Mutating an antibody Fv against steroid delta-isomerase

The target is steroid delta-isomerase from Burkholderiaceae: MPQGPDSAAMKATLLAYVERFNAGDAEGVAALYADDATVEDPVGTQPIVGKPAILAFYQHATALGARLEVVAPPRGSHGNAAALTFAVHARLEGRPARIDVTDIMTFGDDGKIRSMRAHWGPDDVHFV

The starting Fv, numbered sequentially along each chain, is: VH: QVQLVQSGAEVKKPGASVKVSCKAFGYTFTDDIIHWVRQAPGQGLEWVGWIDPEDGETRYAQKFQGRVTMTRDTSISTAYMELSRLRSDDTAVYYCARSDVEDDEKSQSWGQGTMVTVSS VL: DIQMTQSPSSVSASVGDRVTIACQASQYIYFFVNWYQQRPGKAPQLLIYKASSLASGVPSRFSGSGSGTDFTLTINSLQPEDFATYYCQQSYFDTSTFGGGTKLEIK

The two are predicted to dock like this:
Amino acid sequence: MPQGPDSAAMKATLLAYVERFNAGDAEGVAALYADDATVEDPVGTQPIVGKPAILAFYQHATALGARLEVVAPPRGSHGNAAALTFAVHARLEGRPARIDVTDIMTFGDDGKIRSMRAHWGPDDVHFV
Amino acid sequence: QVQLVQSGAEVKKPGASVKVSCKAFGYTFTDDIIHWVRQAPGQGLEWVGWIDPEDGETRYAQKFQGRVTMTRDTSISTAYMELSRLRSDDTAVYYCARSDVEDDEKSQSWGQGTMVTVSS
Amino acid sequence: DIQMTQSPSSVSASVGDRVTIACQASQYIYFFVNWYQQRPGKAPQLLIYKASSLASGVPSRFSGSGSGTDFTLTINSLQPEDFATYYCQQSYFDTSTFGGGTKLEIK
Repeated sequence: MPQGPDSAAMKATLLAYVERFNAGDAEGVAALYADDATVEDPVGTQPIVGKPAILAFYQHATALGARLEVVAPPRGSHGNAAALTFAVHARLEGRPARIDVTDIMTFGDDGKIRSMRAHWGPDDVHFV
Repeated sequence: QVQLVQSGAEVKKPGASVKVSCKAFGYTFTDDIIHWVRQAPGQGLEWVGWIDPEDGETRYAQKFQGRVTMTRDTSISTAYMELSRLRSDDTAVYYCARSDVEDDEKSQSWGQGTMVTVSS
Repeated sequence: DIQMTQSPSSVSASVGDRVTIACQASQYIYFFVNWYQQRPGKAPQLLIYKASSLASGVPSRFSGSGSGTDFTLTINSLQPEDFATYYCQQSYFDTSTFGGGTKLEIK
């Protein structure tokens, strides 16, 4: 049954996302996305659409010096979606903070991310 | 009772420096960031920067980079903001402020403000 | 630095009116926006943090909304004490920027 990349390939893309982000490689992060992909971060906000806007989003995010820490092994699925649970380490309002996030990504047949939905609310923001 | 008490008004000439103090009461001084905000007469609020009293780390608005220095003395729970090479458009009330965030509630404490007047 | 464009610069309204003030960020800042009230001769007071959360002791007639780049403060059923100047502030990451302010005047 063809249904996109296998579970292991999706997990590898999630880990590459973290590695490239932490390396400050915004172009490398954007390259994981399809040309018409969407980013909804956090879920409930206006999606960012298309690779040029996604690249700009990650250029900004990586320039701020945030660091991602994987806190659970990535989870694949029997379909085209996978999940990554991690902490974002940053300063917010000048104060060291952690944001607890789960990203749900969907993938196309070419192995590119078609959508990313970041799950975190105001109560997932913790000052250290 | 959380309170931030600032030093008194200052009158300075262009080219001088001013150092404003902000003494904290009623909480552990090193637990919260101290922000500095100024307001010129009849104008809006302008963020100057912050200092983390625990380790002395600072960030400044780009406009003030190179002219402002924020320091603290943890033994007397006091933060300082020094602005050098003063000019007339630095005339403003300078505030210190801190935020208290606990269980999804947030409150802030602001100092009473320090008027700095720069005139020849 | 991230710029915050606030509108309108002033508004006239009557007690009991509903007023809406807008603020736009020059970059994506999620929901890291604060709103402040400042009465003449007084220090600013925090009203809203994280775009929509009320600060301690703030009446429920104040509400905030928005995310990303567009944010709104709404005051329902204006009271006499609400005639003041209001500022938005981005508090995203390391630095901060205030909007230009909105003076709310009695009609």

Every structure and outcome here comes from prediction rather than measurement.

Is a variant with VL S91T and VL F93Y predicted to bind the target more strongly? VL S91 hydrogen-bonds to target E93 through both backbone and side chain, while VL F93 rests against target L64, A66, A90 and L92 and makes its own backbone bond to target E93. No, it appears to bind more weakly. The complex cannot be modelled reliably, so neither mutation can be singled out. The starting design remains the parent, the best design so far and the base for the next round.

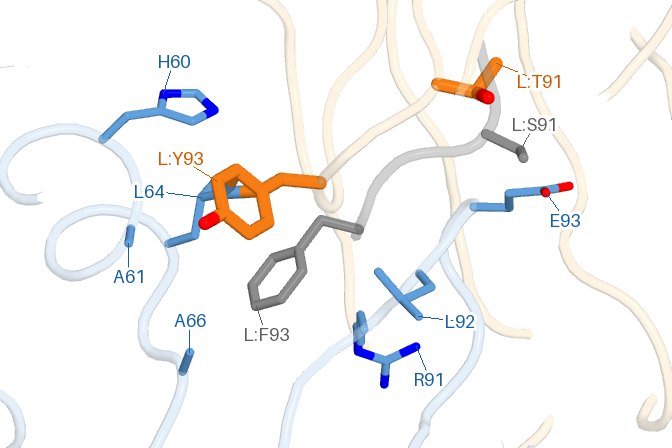
VL S91T and VL F93Y near target L64, L92 and E93, with old side chains in gray, new ones in orange and target residues in blue. Dashes in these pictures mark polar contacts in a single prediction; the text follows the consensus of the predictions, so the two can differ.

What does VL S91D alone, replacing the serine bonded to target E93, do to affinity? Predicted affinity decreases. No dependable structure emerges, but an aspartate here would put one negative charge beside another, so repulsion is a plausible cause.

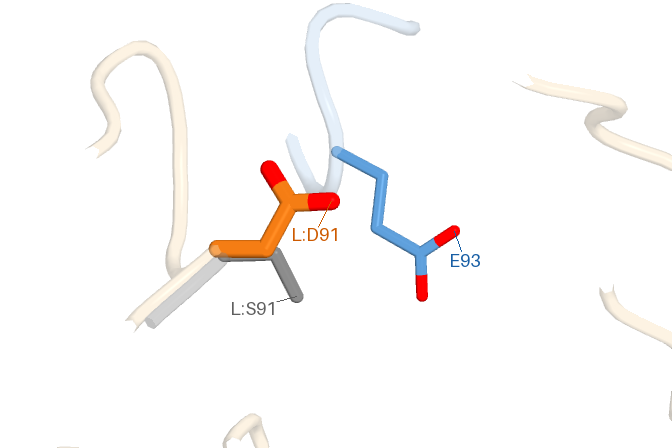
VL S91D beside target E93.

Is binding enhanced by VH D32L with VH D104L? VH D32 forms a salt bridge with target R95, and VH D104 only grazes target D123. No, predicted binding is diminished, and the antibody's placement becomes uncertain. Leucine cannot pair with a charge, which may matter, though the round does not separate the two mutations.

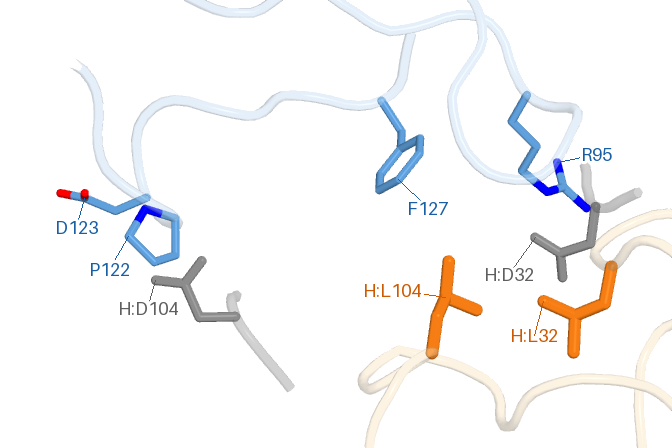
VH D32L and VH D104L with target R95, P122, D123 and F127.

Does VL F93W leave binding increased, decreased or unchanged? The phenylalanine lies on the hydrophobic patch of target L64, A66, A90 and L92. Predicted binding is about unchanged, and the parent stays. Tryptophan covers much the same patch, apart from target A66, and keeps the backbone bond to target E93. There seems to be room for a larger ring but little reward for it.

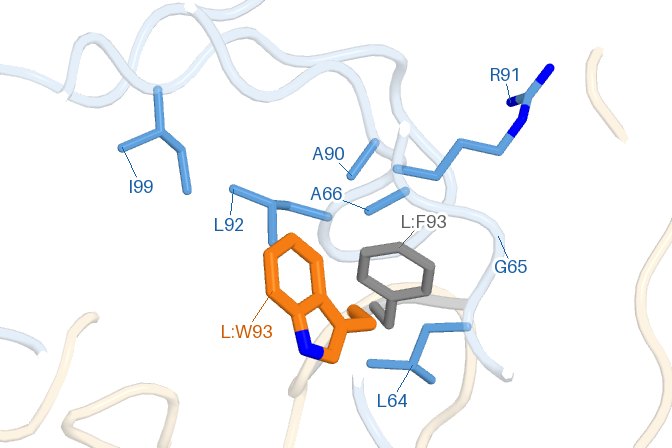
VL F93W among target L64, A66, A90 and L92.

Do VH D32Y and VL S91R weaken or strengthen the association? They replace the aspartate paired with target R95 and the serine bonded to target E93. The prediction is that they weaken it. There is no trustworthy structure to inspect, but this is another setback involving a larger residue at VL 91. Even a charge complementary to target E93 fails to rescue the pair, which suggests that space is tight.

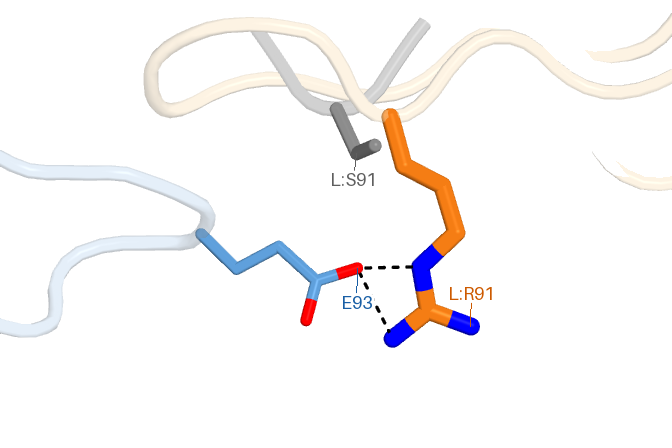
VL S91R beside target E93.

Does combining VH D32W with VL Y30R favour binding or disfavour it? VH D32 pairs with target R95, while VL Y30 hydrogen-bonds to target D41 and nestles against P42, F57 and W120. Neither, it seems from the prediction, so the parent is kept. VL R30 gives up target W120 but forms a salt bridge with D41. VH W32 hardly reaches target R95, which pairs with VH E102 instead. These trades may cancel out, and the VH D32 bridge looks replaceable.

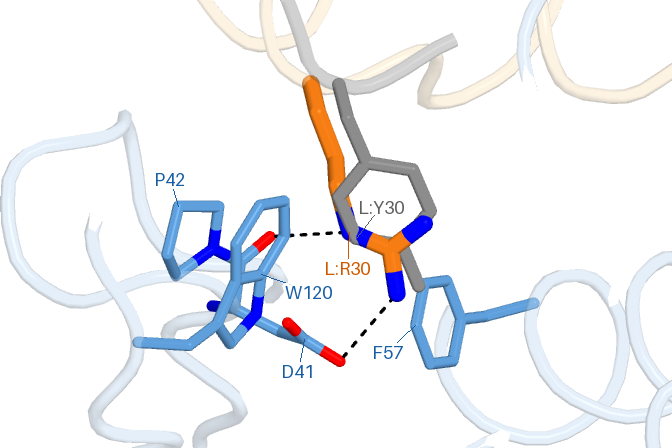
VL Y30R with target D41, P42, F57 and W120.

Is the VL S91A variant predicted to bind more strongly? The mutation removes the hydroxyl that serine offers to target E93. Yes, it appears to bind more strongly, and it becomes the parent. Alanine still sits against target E93, though neither hydrogen bond appears in this model, and VH S99 gains a backbone hydrogen bond to target R95. Given the results with threonine, aspartate and arginine, small size probably matters more here than a polar side chain.

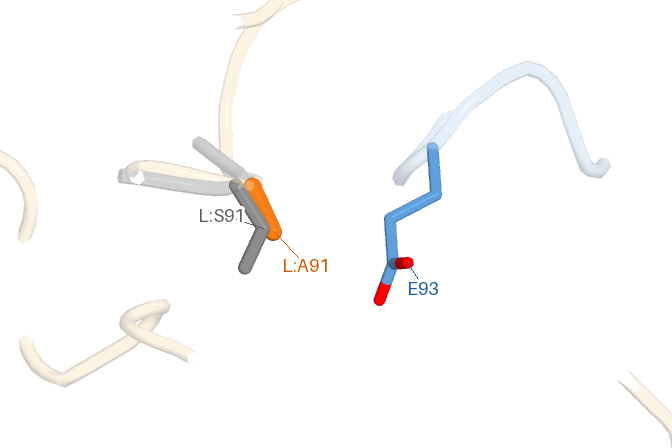
VL S91A beside target E93.

How do VH H35Y and VL K50R affect the new parent's affinity? VH H35 touches target E93 and hydrogen-bonds to its backbone, while VL K50 now only brushes target P122. There is no discernible effect on predicted affinity, and neither mutation is kept. The tyrosine reproduces the histidine's contacts, and the arginine merely skims target P122, V125 and F127. A few contacts drop away elsewhere, but both replacements seem to do much the same job as before.

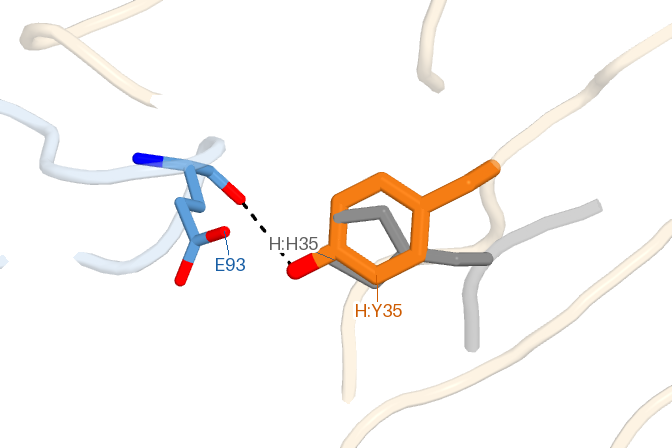
VH H35Y beside target E93.

Is binding enhanced by VL Y28H with VL K50N? VL Y28 hydrogen-bonds to the backbone of target D41 and leans on F57, while VL K50 has only its glancing contact with target P122. Yes, predicted binding is enhanced, and both mutations join the parent. Histidine makes the same contacts with a smaller ring, and the asparagine has no lasting hold on the target. The contacts do not explain the gain or show which mutation supplies it.

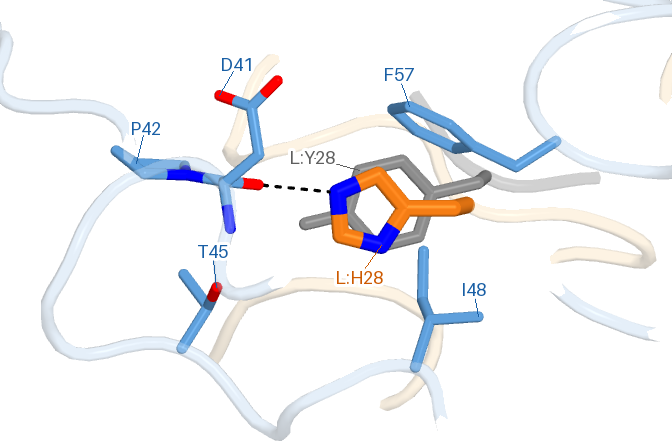
VL Y28H with target D41, T45 and F57.

Is binding increased, decreased or unchanged by VH I33E with VL F31T? VH I33 lies against target G94 and R95, and VL F31 against target P42, W120 and P122. Predicted binding is sharply decreased, and the pair is dropped. No reliable arrangement of the complex emerges. Both mutations put polar side chains where hydrophobic ones meet the target, so the likely cost is lost packing at one or both sites.

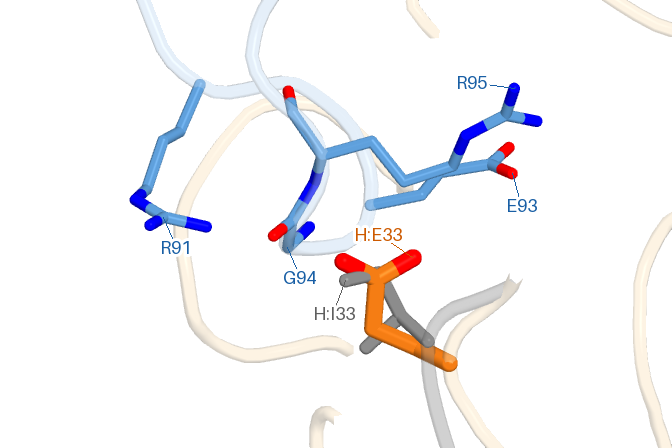
VH I33E with target R91, E93, G94 and R95.

Do VL H28V and VL D94W weaken or strengthen the association? VL H28 holds the backbone of target D41 and touches F57, whereas VL D94 scarcely meets target L64 and R91. They weaken it in the prediction, so the parent stands. The tryptophan spreads over target L64, G65, A90 and R91, adding a backbone bond to the last. The valine, however, loses both of the histidine's contacts, and neighbouring VL Q27 lets go of target H60. Those losses may outweigh the new packing.

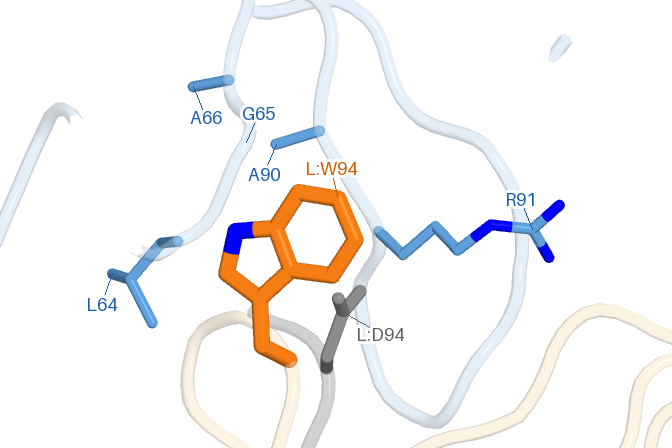
VL D94W with target L64, G65, A90 and R91.

Does VH I33T with VH S99D favour binding or disfavour it? VH I33 covers target G94 and R95, and VH S99 makes a backbone hydrogen bond to that same arginine. The pair is predicted to disfavour it and is set aside. Threonine hydrogen-bonds to the backbone of target G94, but both positions lose target R95, and the new aspartate sits near target E93. Lost contact and charge repulsion could each contribute.

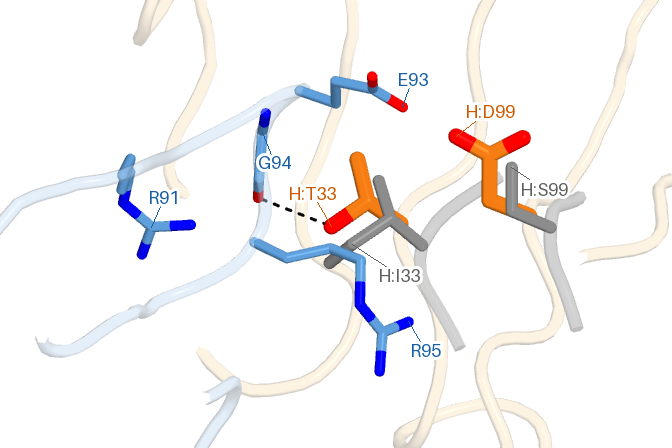
VH I33T and VH S99D with target E93, G94 and R95.

Is a variant carrying VH D55W and VL H28I predicted to bind more strongly? In this parent VH D55 forms a salt bridge with target R91, and VL H28 engages target D41 and F57. No, it appears to bind more weakly and is not kept. The tryptophan makes only passing contact with target R91, while the isoleucine settles against target I48 instead. Like valine, its side chain cannot hydrogen-bond to target D41, a possible common cause, although the lost salt bridge may also count.

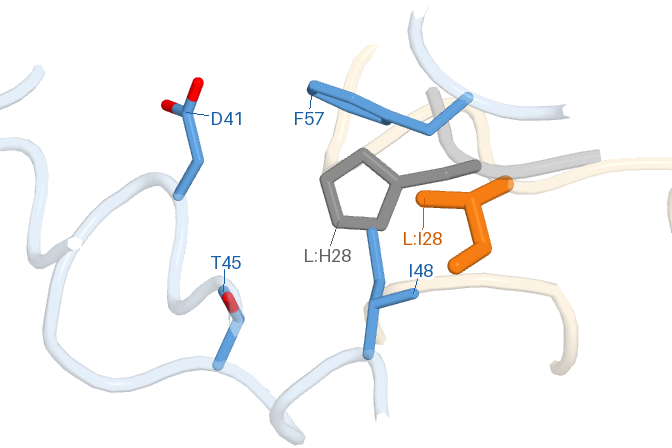
VL H28I with target D41, I48 and F57.

What happens to affinity with VH K106G and VL F31M? VH K106 forms a salt bridge with target E93, and VL F31 fits against target P42, W120 and P122. Computed affinity decreases, leaving the parent in place. Glycine offers the target no stable contact, and methionine keeps target W120 and P122 but misses P42. Removing the glutamate's charge partner, losing a flat ring against proline, or both could be responsible.

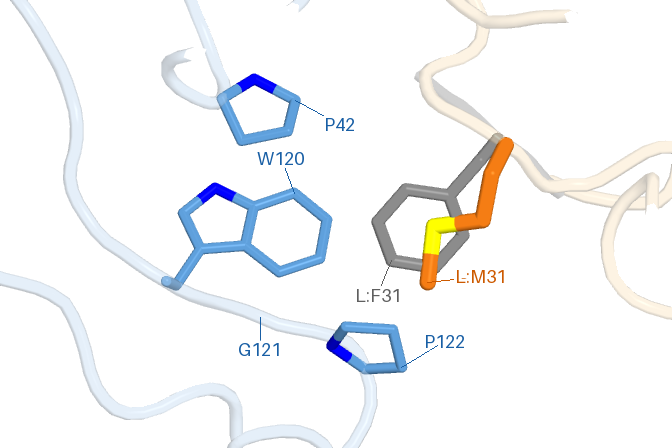
VL F31M with target P42, W120 and P122.

Is binding enhanced by VH K106R with VL F93G? The lysine pairs with target E93, while the phenylalanine covers target L64, A90 and L92 and shares a backbone bond with E93. Yes, modelled binding is enhanced, and this variant becomes the parent. Arginine preserves the salt bridge, whereas glycine only lightly touches target residues 91 to 94. Elsewhere VH V101 gains contact with target R95 and F127, while VH D52 and VH D55 lose their bridges to target R91. Arginine's broader charged group may suit the glutamate, or glycine may let its loop settle differently, but the contacts give no clear explanation.

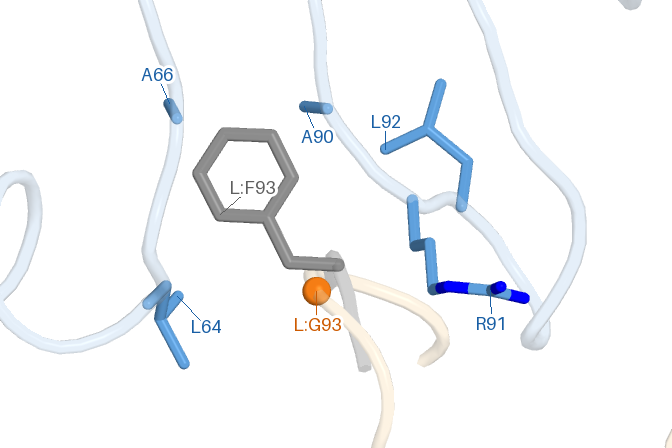
VL F93G with target L64, A90, R91 and L92.

Do VL H28Y and VL Y30F leave binding increased, decreased or unchanged? VL H28 bonds to the backbone of target D41 and touches F57, and VL Y30 lies against target D41, P42, F57 and W120. Predicted binding is decreased, so neither is kept. The tyrosine retains the histidine's contacts and adds others, including a hydrogen bond to target T45, while the phenylalanine keeps the same packing partners. The contacts do not account for the decline, though it fits the earlier gain in the round that introduced VL H28.

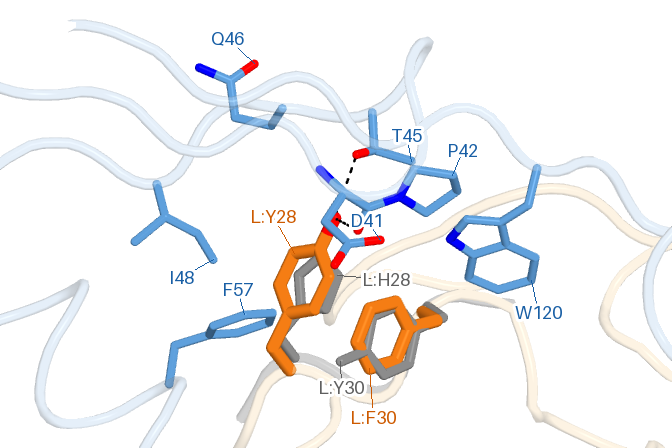
VL H28Y and VL Y30F with target D41, T45, F57 and W120.

The best design overall carries VH K106R together with VL Y28H, K50N, S91A and F93G. It is predicted to bind far better than the starting design, and its modelled interface is moderately confident.

Its sequence is: VH: QVQLVQSGAEVKKPGASVKVSCKAFGYTFTDDIIHWVRQAPGQGLEWVGWIDPEDGETRYAQKFQGRVTMTRDTSISTAYMELSRLRSDDTAVYYCARSDVEDDERSQSWGQGTMVTVSS VL: DIQMTQSPSSVSASVGDRVTIACQASQHIYFFVNWYQQRPGKAPQLLIYNASSLASGVPSRFSGSGSGTDFTLTINSLQPEDFATYYCQQAYGDTSTFGGGTKLEIK

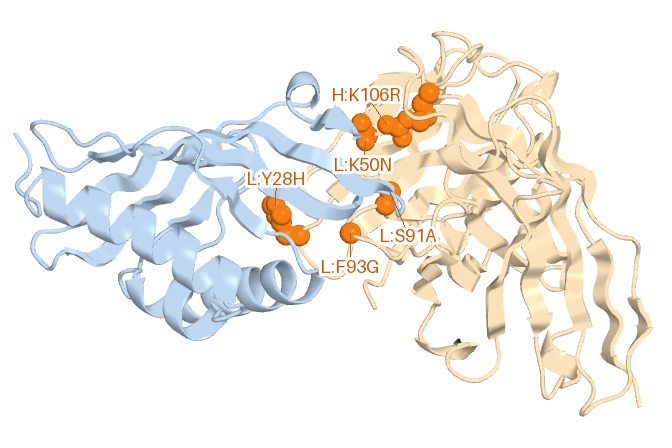
The final complex, with the target in pale blue, the binder in pale orange and the side chains that differ from the start as orange spheres.

The predictions favour a binder that surrounds the target's stretch from R91 to R95. Target E93 takes a positive partner at VH 106, a hydrogen bond to its backbone from VH 35, and a very small neighbour at VL 91. Alanine there is the only improvement traced to a single mutation, and in the final model its backbone bond to target E93 is present again. VH I33 and VH W50 supply hydrophobic packing around target G94, while acidic VH D32 and VH E57 meet target R95 and R91.

On the surface formed by target D41, P42, F57 and W120, the favoured side chains are rings: histidine at VL 28, which also donates a hydrogen bond, tyrosine at VL 30, and phenylalanines at VL 31 and the untested VL 32. VL 93 is more permissive, accepting tryptophan or, alongside VH R106, glycine.

The predictions argue against larger residues at VL 91, new negative charge near target E93, aliphatic residues at VL 28, and polar replacements for VH I33 or VL F31. Most of these warnings come from paired mutations, so they are less certain for any one position than for the combinations tried.